# Exploring a minibinder against a bacterial response regulator

The target is a bacterial transcription factor of the response regulator family, possibly just one domain of the full protein. Its binding site combines a loop near the N-terminus, a neighboring acidic patch and a helical face with both greasy and charged side chains.

Target sequence: MQAASGVNVPGLPPLVGTQVAIVSQGLERAHDRARGLEESGYRAAACGDPAMATECAEESGPDAIVVDIGRELGFPGDVVARLRQVTAVPIVVVGCAGTSAEMLRCFEAGADDYCRPRCTTEEIDLRLRAIFRRMEMDSPMSKVNNERGCIRVGDIEVDVASQTVRKRGNEVPLSPTEFRLLATLAEHPGEVIPSRALIARVWGNQYAGETHYLRLYVRYLRQKLEDEPSNPRYIVNRWGSGYSLEEPKRSAARAG

Starting binder sequence: MEELSSKYSIYMRWLYRRARRFLAENGGTKEDALEEIRKNLPGMTSERSFRELREILEEEERR

Here is the predicted structure of the unmutated complex.
């Protein structure tokens, strides 16, 4: 067998040397997963206690995190939520129960992708590669695009070159997937993009029927960017047709 | 570890952190870190991103 840097998949180059933290219930599981990822070329750090996920992540400084608890009642969404308080790096979840409800909670908590229970290490590798591939594709040379890479919609500034977002001048941390959704809407401000097109452009054609992912990420963006998330004025649903990023109409000047 | 300005992309900030981690762990020159990236991220890192990283590291050496 050749010493390989990972499986050759067209369009998904390997991530040799990329540092990944694995969060599992118990060190044996974490080490087993770490060894599998190391065979694909990653540098892996094992964390055997989901309650210590944030400490483990801060200590090892990973480029990405795999949450693979391995218990049927592991509640991986809670782990993701805690991690998102301290990091914006990619997070991939291996499901515990594998239910649609679990998956939705993981995405709501900020996961970038979700594998059903017992997914192989190869599948985790390919999902990580897809995330980094999208990050590279969205990364034009900053110096070349500095003057033209910033899109303003009302109080929101989307800086395509740096892949950052500001609301009233304050940076708003977004995961890679959240940014890709916002940037896709920002390419054509005020235009409705059909839900299927949004899903295909943000997650890929294989997810085209997963309208729940789109609704979840729209809710997450609203929580971060809207003044009143329950009464959105920037990220607007156009009645079953899709979504737009719109500049709110300003109140009369005397209202300030 | 020194971090890049937030005006650089998330991908560029990741590449920079990777290069600095390599140097902290292994020593050597910026060329050694650049070679690690070219060898281990073939096809993932575009030539444009690679050149931008090289420019960033060269600028740091002049300080």

The binder has 63 residues and three helices. All complexes here are computer models, and all binding outcomes are predictions drawn from them rather than measurements. Each variant is compared with the parent, the best design so far, and mutations always refer to the binder.

## S9E + R48E

What happens when a loop serine and a third-helix arginine both become glutamate?

Prediction: Computed affinity falls. In the parent, Ser9 hydrogen-bonds to target Ser139, and Arg48 rests against target Met141. The variant cannot be placed reliably, so the effects of the two new negative charges remain unclear.

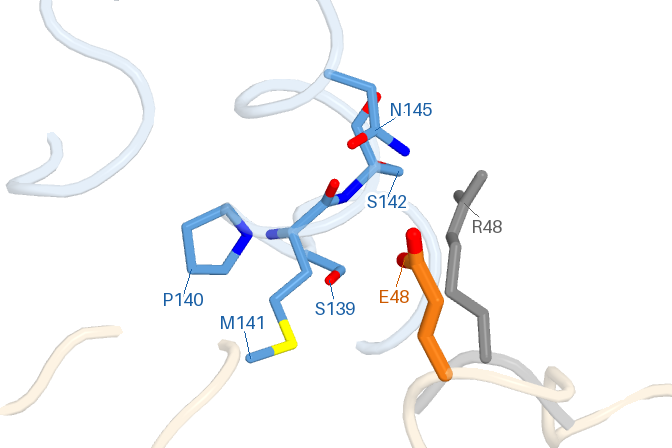
R48E near target Ser139, Pro140 and Met141, with the old side chain gray, the new one orange and target residues blue. The close-ups each come from a single predicted structure, whose polar contacts are dashed; the text follows the consensus of the predictions, so the two can differ.

## S9P + E25D

How does the binder take a loop proline and a shorter acid in its first helix?

Prediction: The modelled interface deteriorates, with no dependable binding geometry. Proline lacks the hydroxyl that Ser9 offers target Ser139, while aspartate may fall short of Glu25's salt bridge to target Arg43.

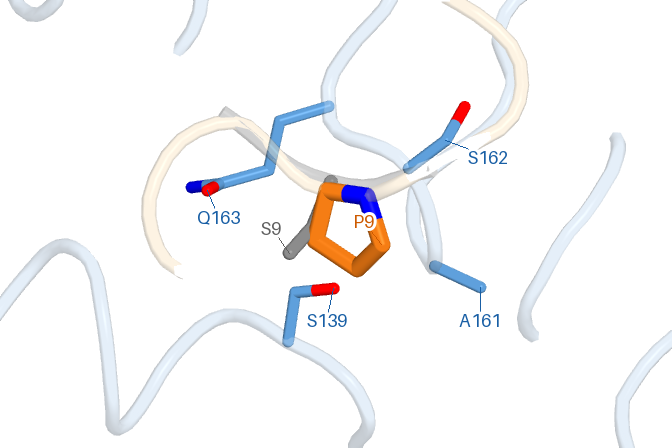
S9P beside target Ser139, Ala161, Ser162 and Gln163.

## S6Q + W14K + L41F + G43Y

What if the tryptophan becomes lysine while three other side chains grow?

Prediction: This variant scores far below the parent, and its placement is uncertain. Binder Ser6 and Gly43 only graze the target, but Trp14 packs against target Asp63 and Phe132, and Leu41 against target Leu15. Lysine may be a poor substitute for a broad ring here, though the mutations cannot be separated.

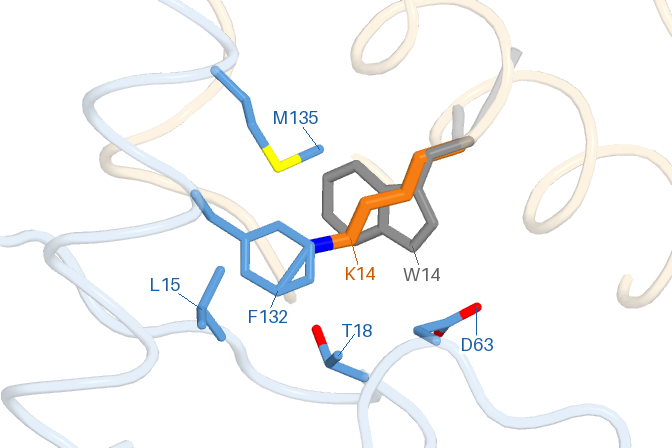
W14K, with the variant overlaid on the parent's pose, near target Leu15, Asp63 and Phe132.

## R18N + E52L

Can asparagine replace a first-helix arginine while leucine enters the third helix?

Prediction: The pair is expected to hurt badly, and no trustworthy complex emerges. Binder Arg18 hydrogen-bonds to target Thr18 and the backbone of target Val16, a reach asparagine probably lacks. Leucine might suit Glu52's neighbor, target Met141, but any benefit is hidden.

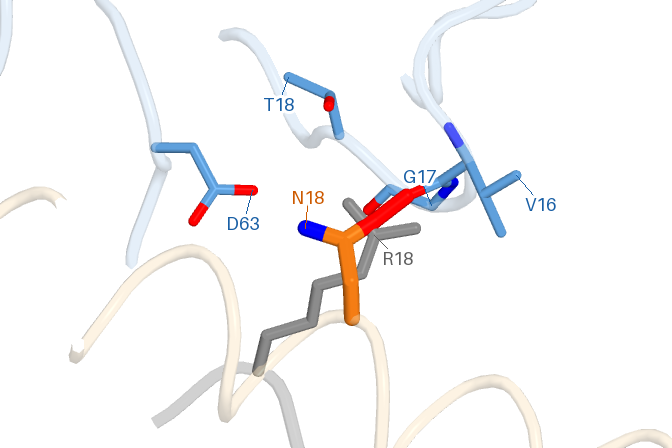
R18N beside target Val16, Gly17, Thr18 and Asp63.

## E2K + Y11F + N40Q + R48I

What do two conservative swaps and two charge changes add up to?

Prediction: Modelled affinity falls steeply. In the parent, Tyr11 lies against target Met135 and Glu136, Asn40 against target Val16, and Arg48 against target Met141; Glu2 has no lasting contact. With the variant's position unresolved, the contacts do not identify a cause.

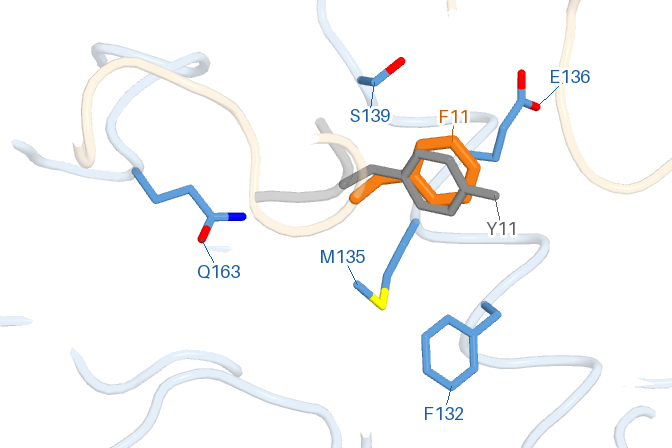
Y11F among target Phe132, Met135, Glu136 and Ser139.

## K7Y + M12E + N40D + E52A

How does the binder fare with new acids in its first two helices, plus a tyrosine and an alanine?

Prediction: It scores below the parent and finds no convincing pose. Lys7 and Met12 only brush the target, and Glu52 leans on target Met141. Asn40 forms a backbone-to-backbone hydrogen bond with target Val16. Aspartate could keep that bond, but its charge may be unwelcome beside valine.

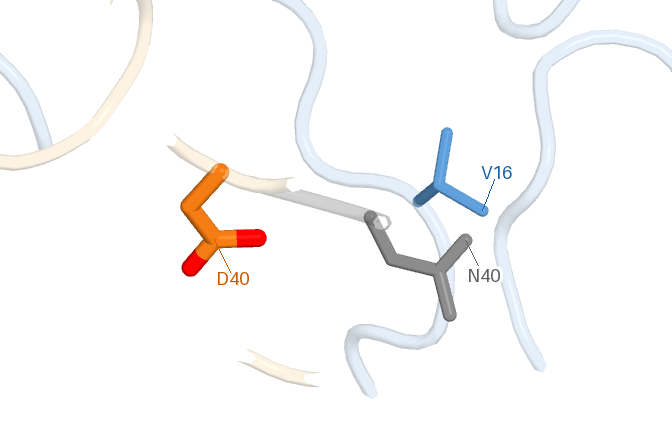
N40D beside target Val16, with the variant overlaid on the parent's pose.

## Y11P + G43K

What follows from proline in the first helix and lysine in place of a loop glycine?

Prediction: These changes are predicted to be highly damaging, leaving the binding mode undefined. Proline removes the ring that covers target Met135 and Glu136 and may distort the helix. Binder Gly43 merely skims target Pro13, but its flexibility could matter to the loop.

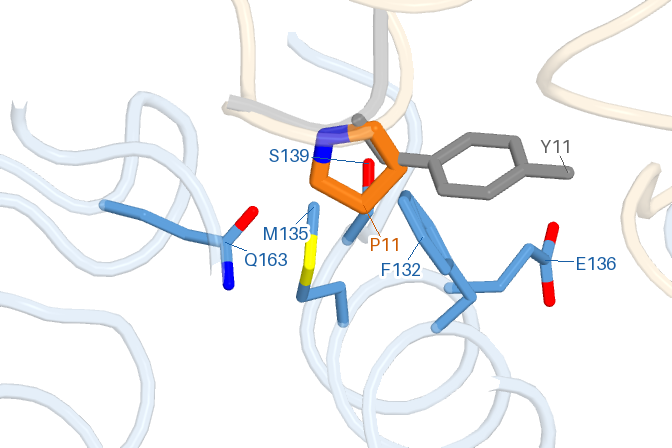
Y11P, overlaid on the parent's pose, near target Phe132, Met135 and Glu136.

## Y11D + E25P

Suppose that tyrosine becomes aspartate, with proline farther along the helix?

Prediction: The modelled interface deteriorates severely, and no reliable arrangement appears. Aspartate would trade aromatic packing for a negative charge near target Glu136. Proline cannot preserve Glu25's salt bridge to target Arg43 and may also disrupt the helix.

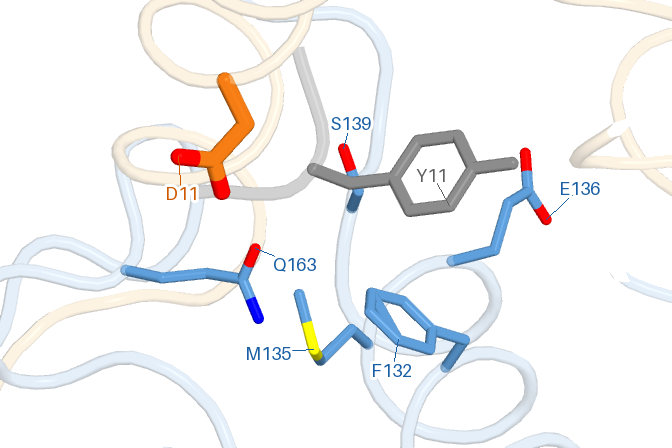
Y11D, overlaid on the parent's pose, near target Phe132, Met135 and Glu136.

## W14F + E52N

What about a smaller aromatic ring, together with a neutral amide in the third helix?

Prediction: Computed affinity rises sharply. Phe14 gives up tryptophan's hydrogen bond to target Asp63 but still packs against that residue and target Phe132, suggesting that ring packing matters more than the bond. Asn52 only brushes target Pro140 and Met141, loosening Glu52's contact with the methionine.

Elsewhere, binder Tyr11 now reaches target Phe132, and binder Arg48 forms a salt bridge with target Glu136. The smaller ring may let the binder settle better, though neither mutation is tested alone. This variant becomes the parent.

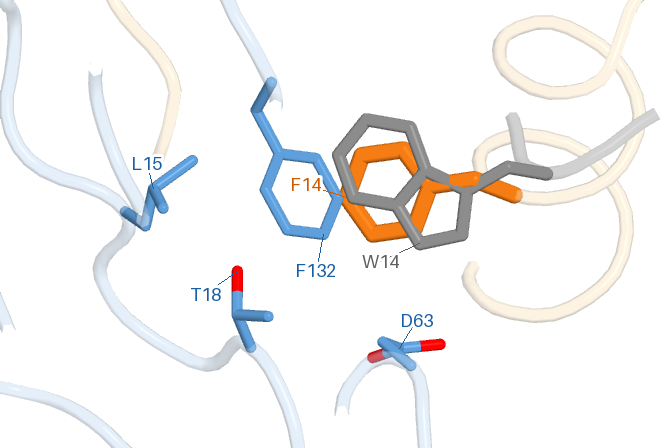
W14F among target Leu15, Thr18, Asp63 and Phe132.

## I10L + R18N

How does the new parent respond to an isoleucine-to-leucine swap paired with R18N?

Prediction: The variant scores far lower and cannot be positioned with confidence. Leucine alters the shape that meets target Met135. Asparagine again removes the long side chain that bonds to target Val16 and Thr18, making it the likelier cause.

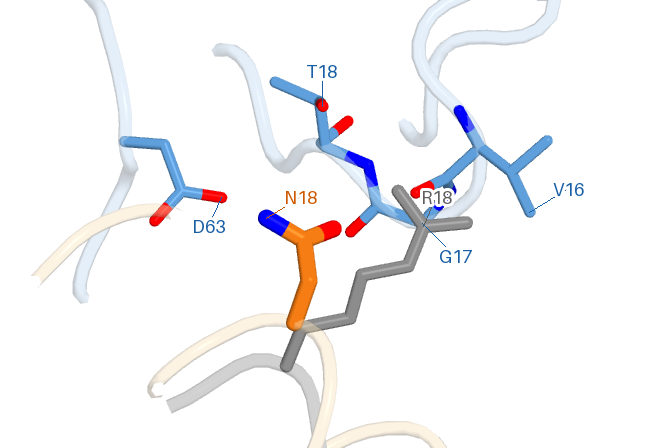
R18N in the new parent, beside target Val16, Gly17, Thr18 and Asp63.

## R18Q + R21A

Can glutamine and alanine stand in for two first-helix arginines?

Prediction: The swap is expected to hurt greatly, and the pose is uncertain. Glutamine is longer than asparagine but still lacks Arg18's reach and charge. Alanine cannot reproduce Arg21's salt bridge to target Asp63 or its hydrogen bond to the backbone of target Gly61.

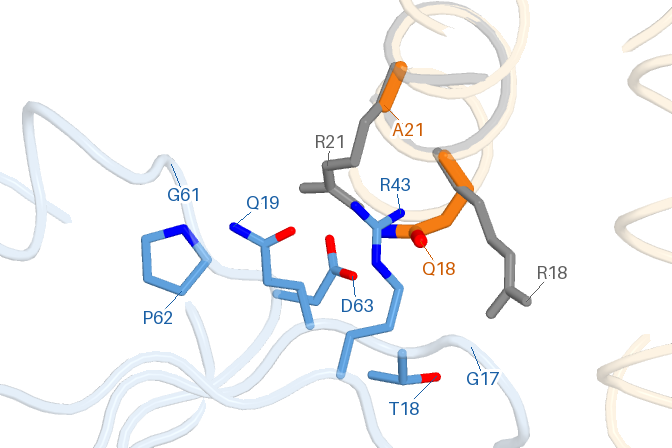
R18Q + R21A, overlaid on the parent's pose, near target Thr18, Gln19, Gly61 and Asp63.

## R21M + E25K + R48N + N52E

What comes of rearranging charges on the first and third helices?

Prediction: Modelled affinity falls a long way, with no well-defined complex. Met21 and Asn48 cannot form the parent's salt bridges to target Asp63 and Glu136, and Lys25 would face the like charge of target Arg43. Glu52 restores the starting residue. Lost charge pairing along the first helix is a plausible explanation.

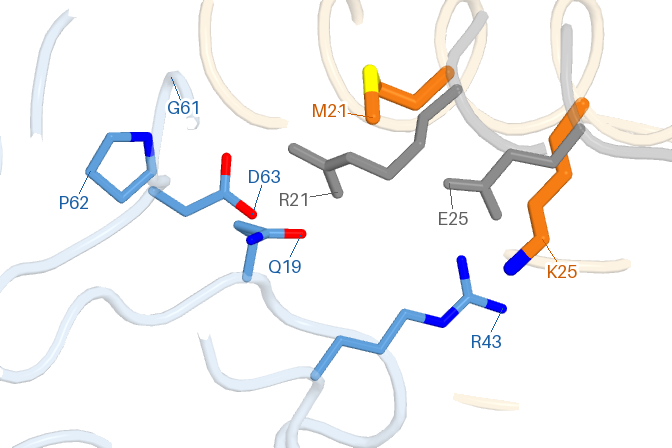
R21M + E25K near target Gln19, Arg43, Gly61 and Asp63.

## I10S + Y11F + M44E + S46A

What if two greasy side chains turn polar and two others lose their hydroxyls?

Prediction: The modelled interface deteriorates greatly. Ser10 only grazes target Met135, and Phe11 keeps target Met135 and Glu136 but loses Phe132. Met44 nestles among target Pro13, Leu15, Phe132 and Arg133, whereas Glu44 just brushes Arg133 and Glu136.

Ala46 retains the backbone hydrogen bond to target Glu136 but loses the side-chain one, and the bond from binder Ser49 disappears too. Both greasy packing and polar anchoring erode, probably sharing the blame.

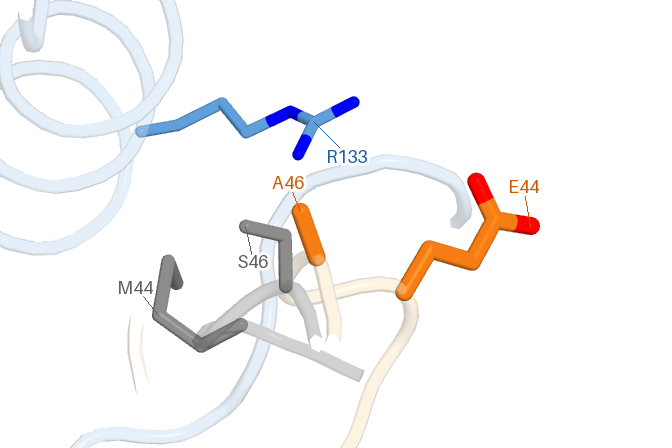
M44E + S46A near target Arg133, with the parent overlaid on the variant's pose.

## E25M + L41F

Does the site accommodate methionine for an acid and phenylalanine for a leucine?

Prediction: The combination is predicted to be very damaging and yields no credible pose. Methionine cannot pair with target Arg43, and phenylalanine may be too bulky where Leu41 meets target Leu15. Either would fit the earlier variants at these positions.

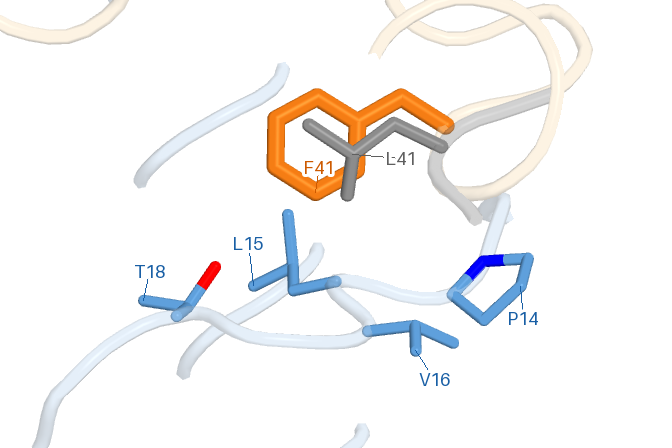
L41F beside target Pro14, Leu15, Val16 and Thr18.

## N40T + P42E + R48E + R63Q

What happens with a threonine, two glutamates and a C-terminal glutamine?

Prediction: The modelled interface improves, and all four mutations are kept. Thr40 preserves the backbone bond and packing with target Val16. Glu42, like the proline before it, only skims target Pro13, and binder position 63 still has no steady contact.

Glu48 gives up arginine's salt bridge to target Glu136 and its packing on target Pro140 and Met141, merely brushing Pro140 and Lys143. The contacts do not explain the gain. R48E also appears in a lower-scoring variant, so its effect may depend on its companions.

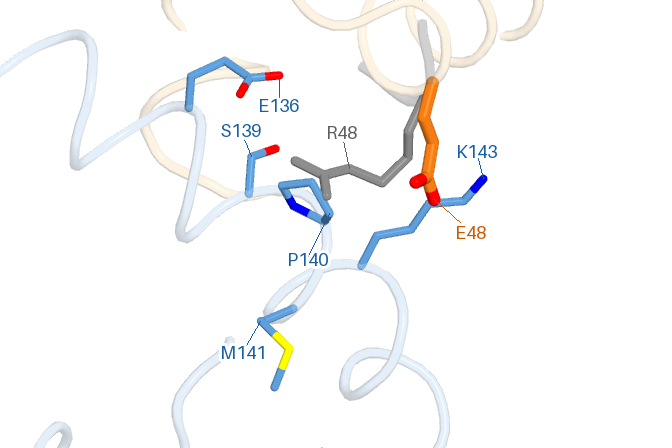
R48E near target Glu136, Pro140, Met141 and Lys143.

## The resulting design

The best design carries W14F + N40T + P42E + R48E + E52N + R63Q. Its predicted binding is far stronger than the starting binder's, and its interface is modelled with confidence.

Final binder sequence: MEELSSKYSIYMRFLYRRARRFLAENGGTKEDALEEIRKTLEGMTSEESFRNLREILEEEERQ

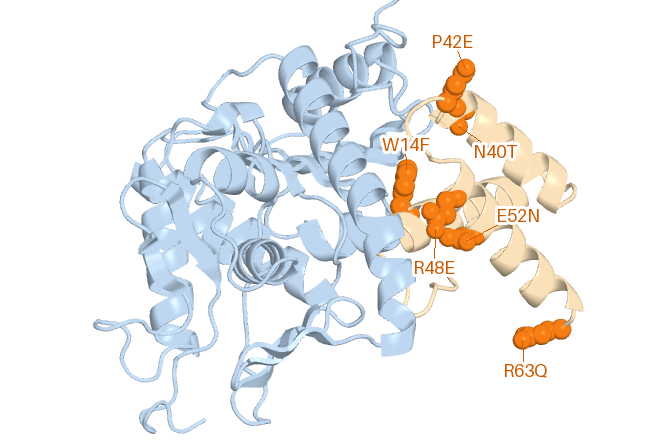
The whole final complex, with the target pale blue, the binder pale orange and the side chains that differ from the start as orange spheres.

## What does this target want from a binder?

The predictions favor a greasy center: binder Ile10, Tyr11 and Phe14 over target Met135 and Phe132, with Leu41 on target Leu15 and the flexible Met44 between the target's loop and helix.

They also favor matched polar groups around it. Binder Arg17 and Arg21 pair with target Asp63, Arg18 bonds to target Val16 and Thr18, and Glu25 meets target Arg43. The hydroxyls of binder Ser9, Ser46 and Ser49 engage target Ser139 or Glu136, while Thr40 holds target Val16 through the backbone.

The predictions disfavor charges at the greasy positions, prolines in the first helix, extra bulk at binder position 41, and replacing Arg18, Arg21 or Glu25. Binder positions 42, 48, 52 and 63 appear more permissive. Because every variant combines mutations, each single-position preference remains an inference.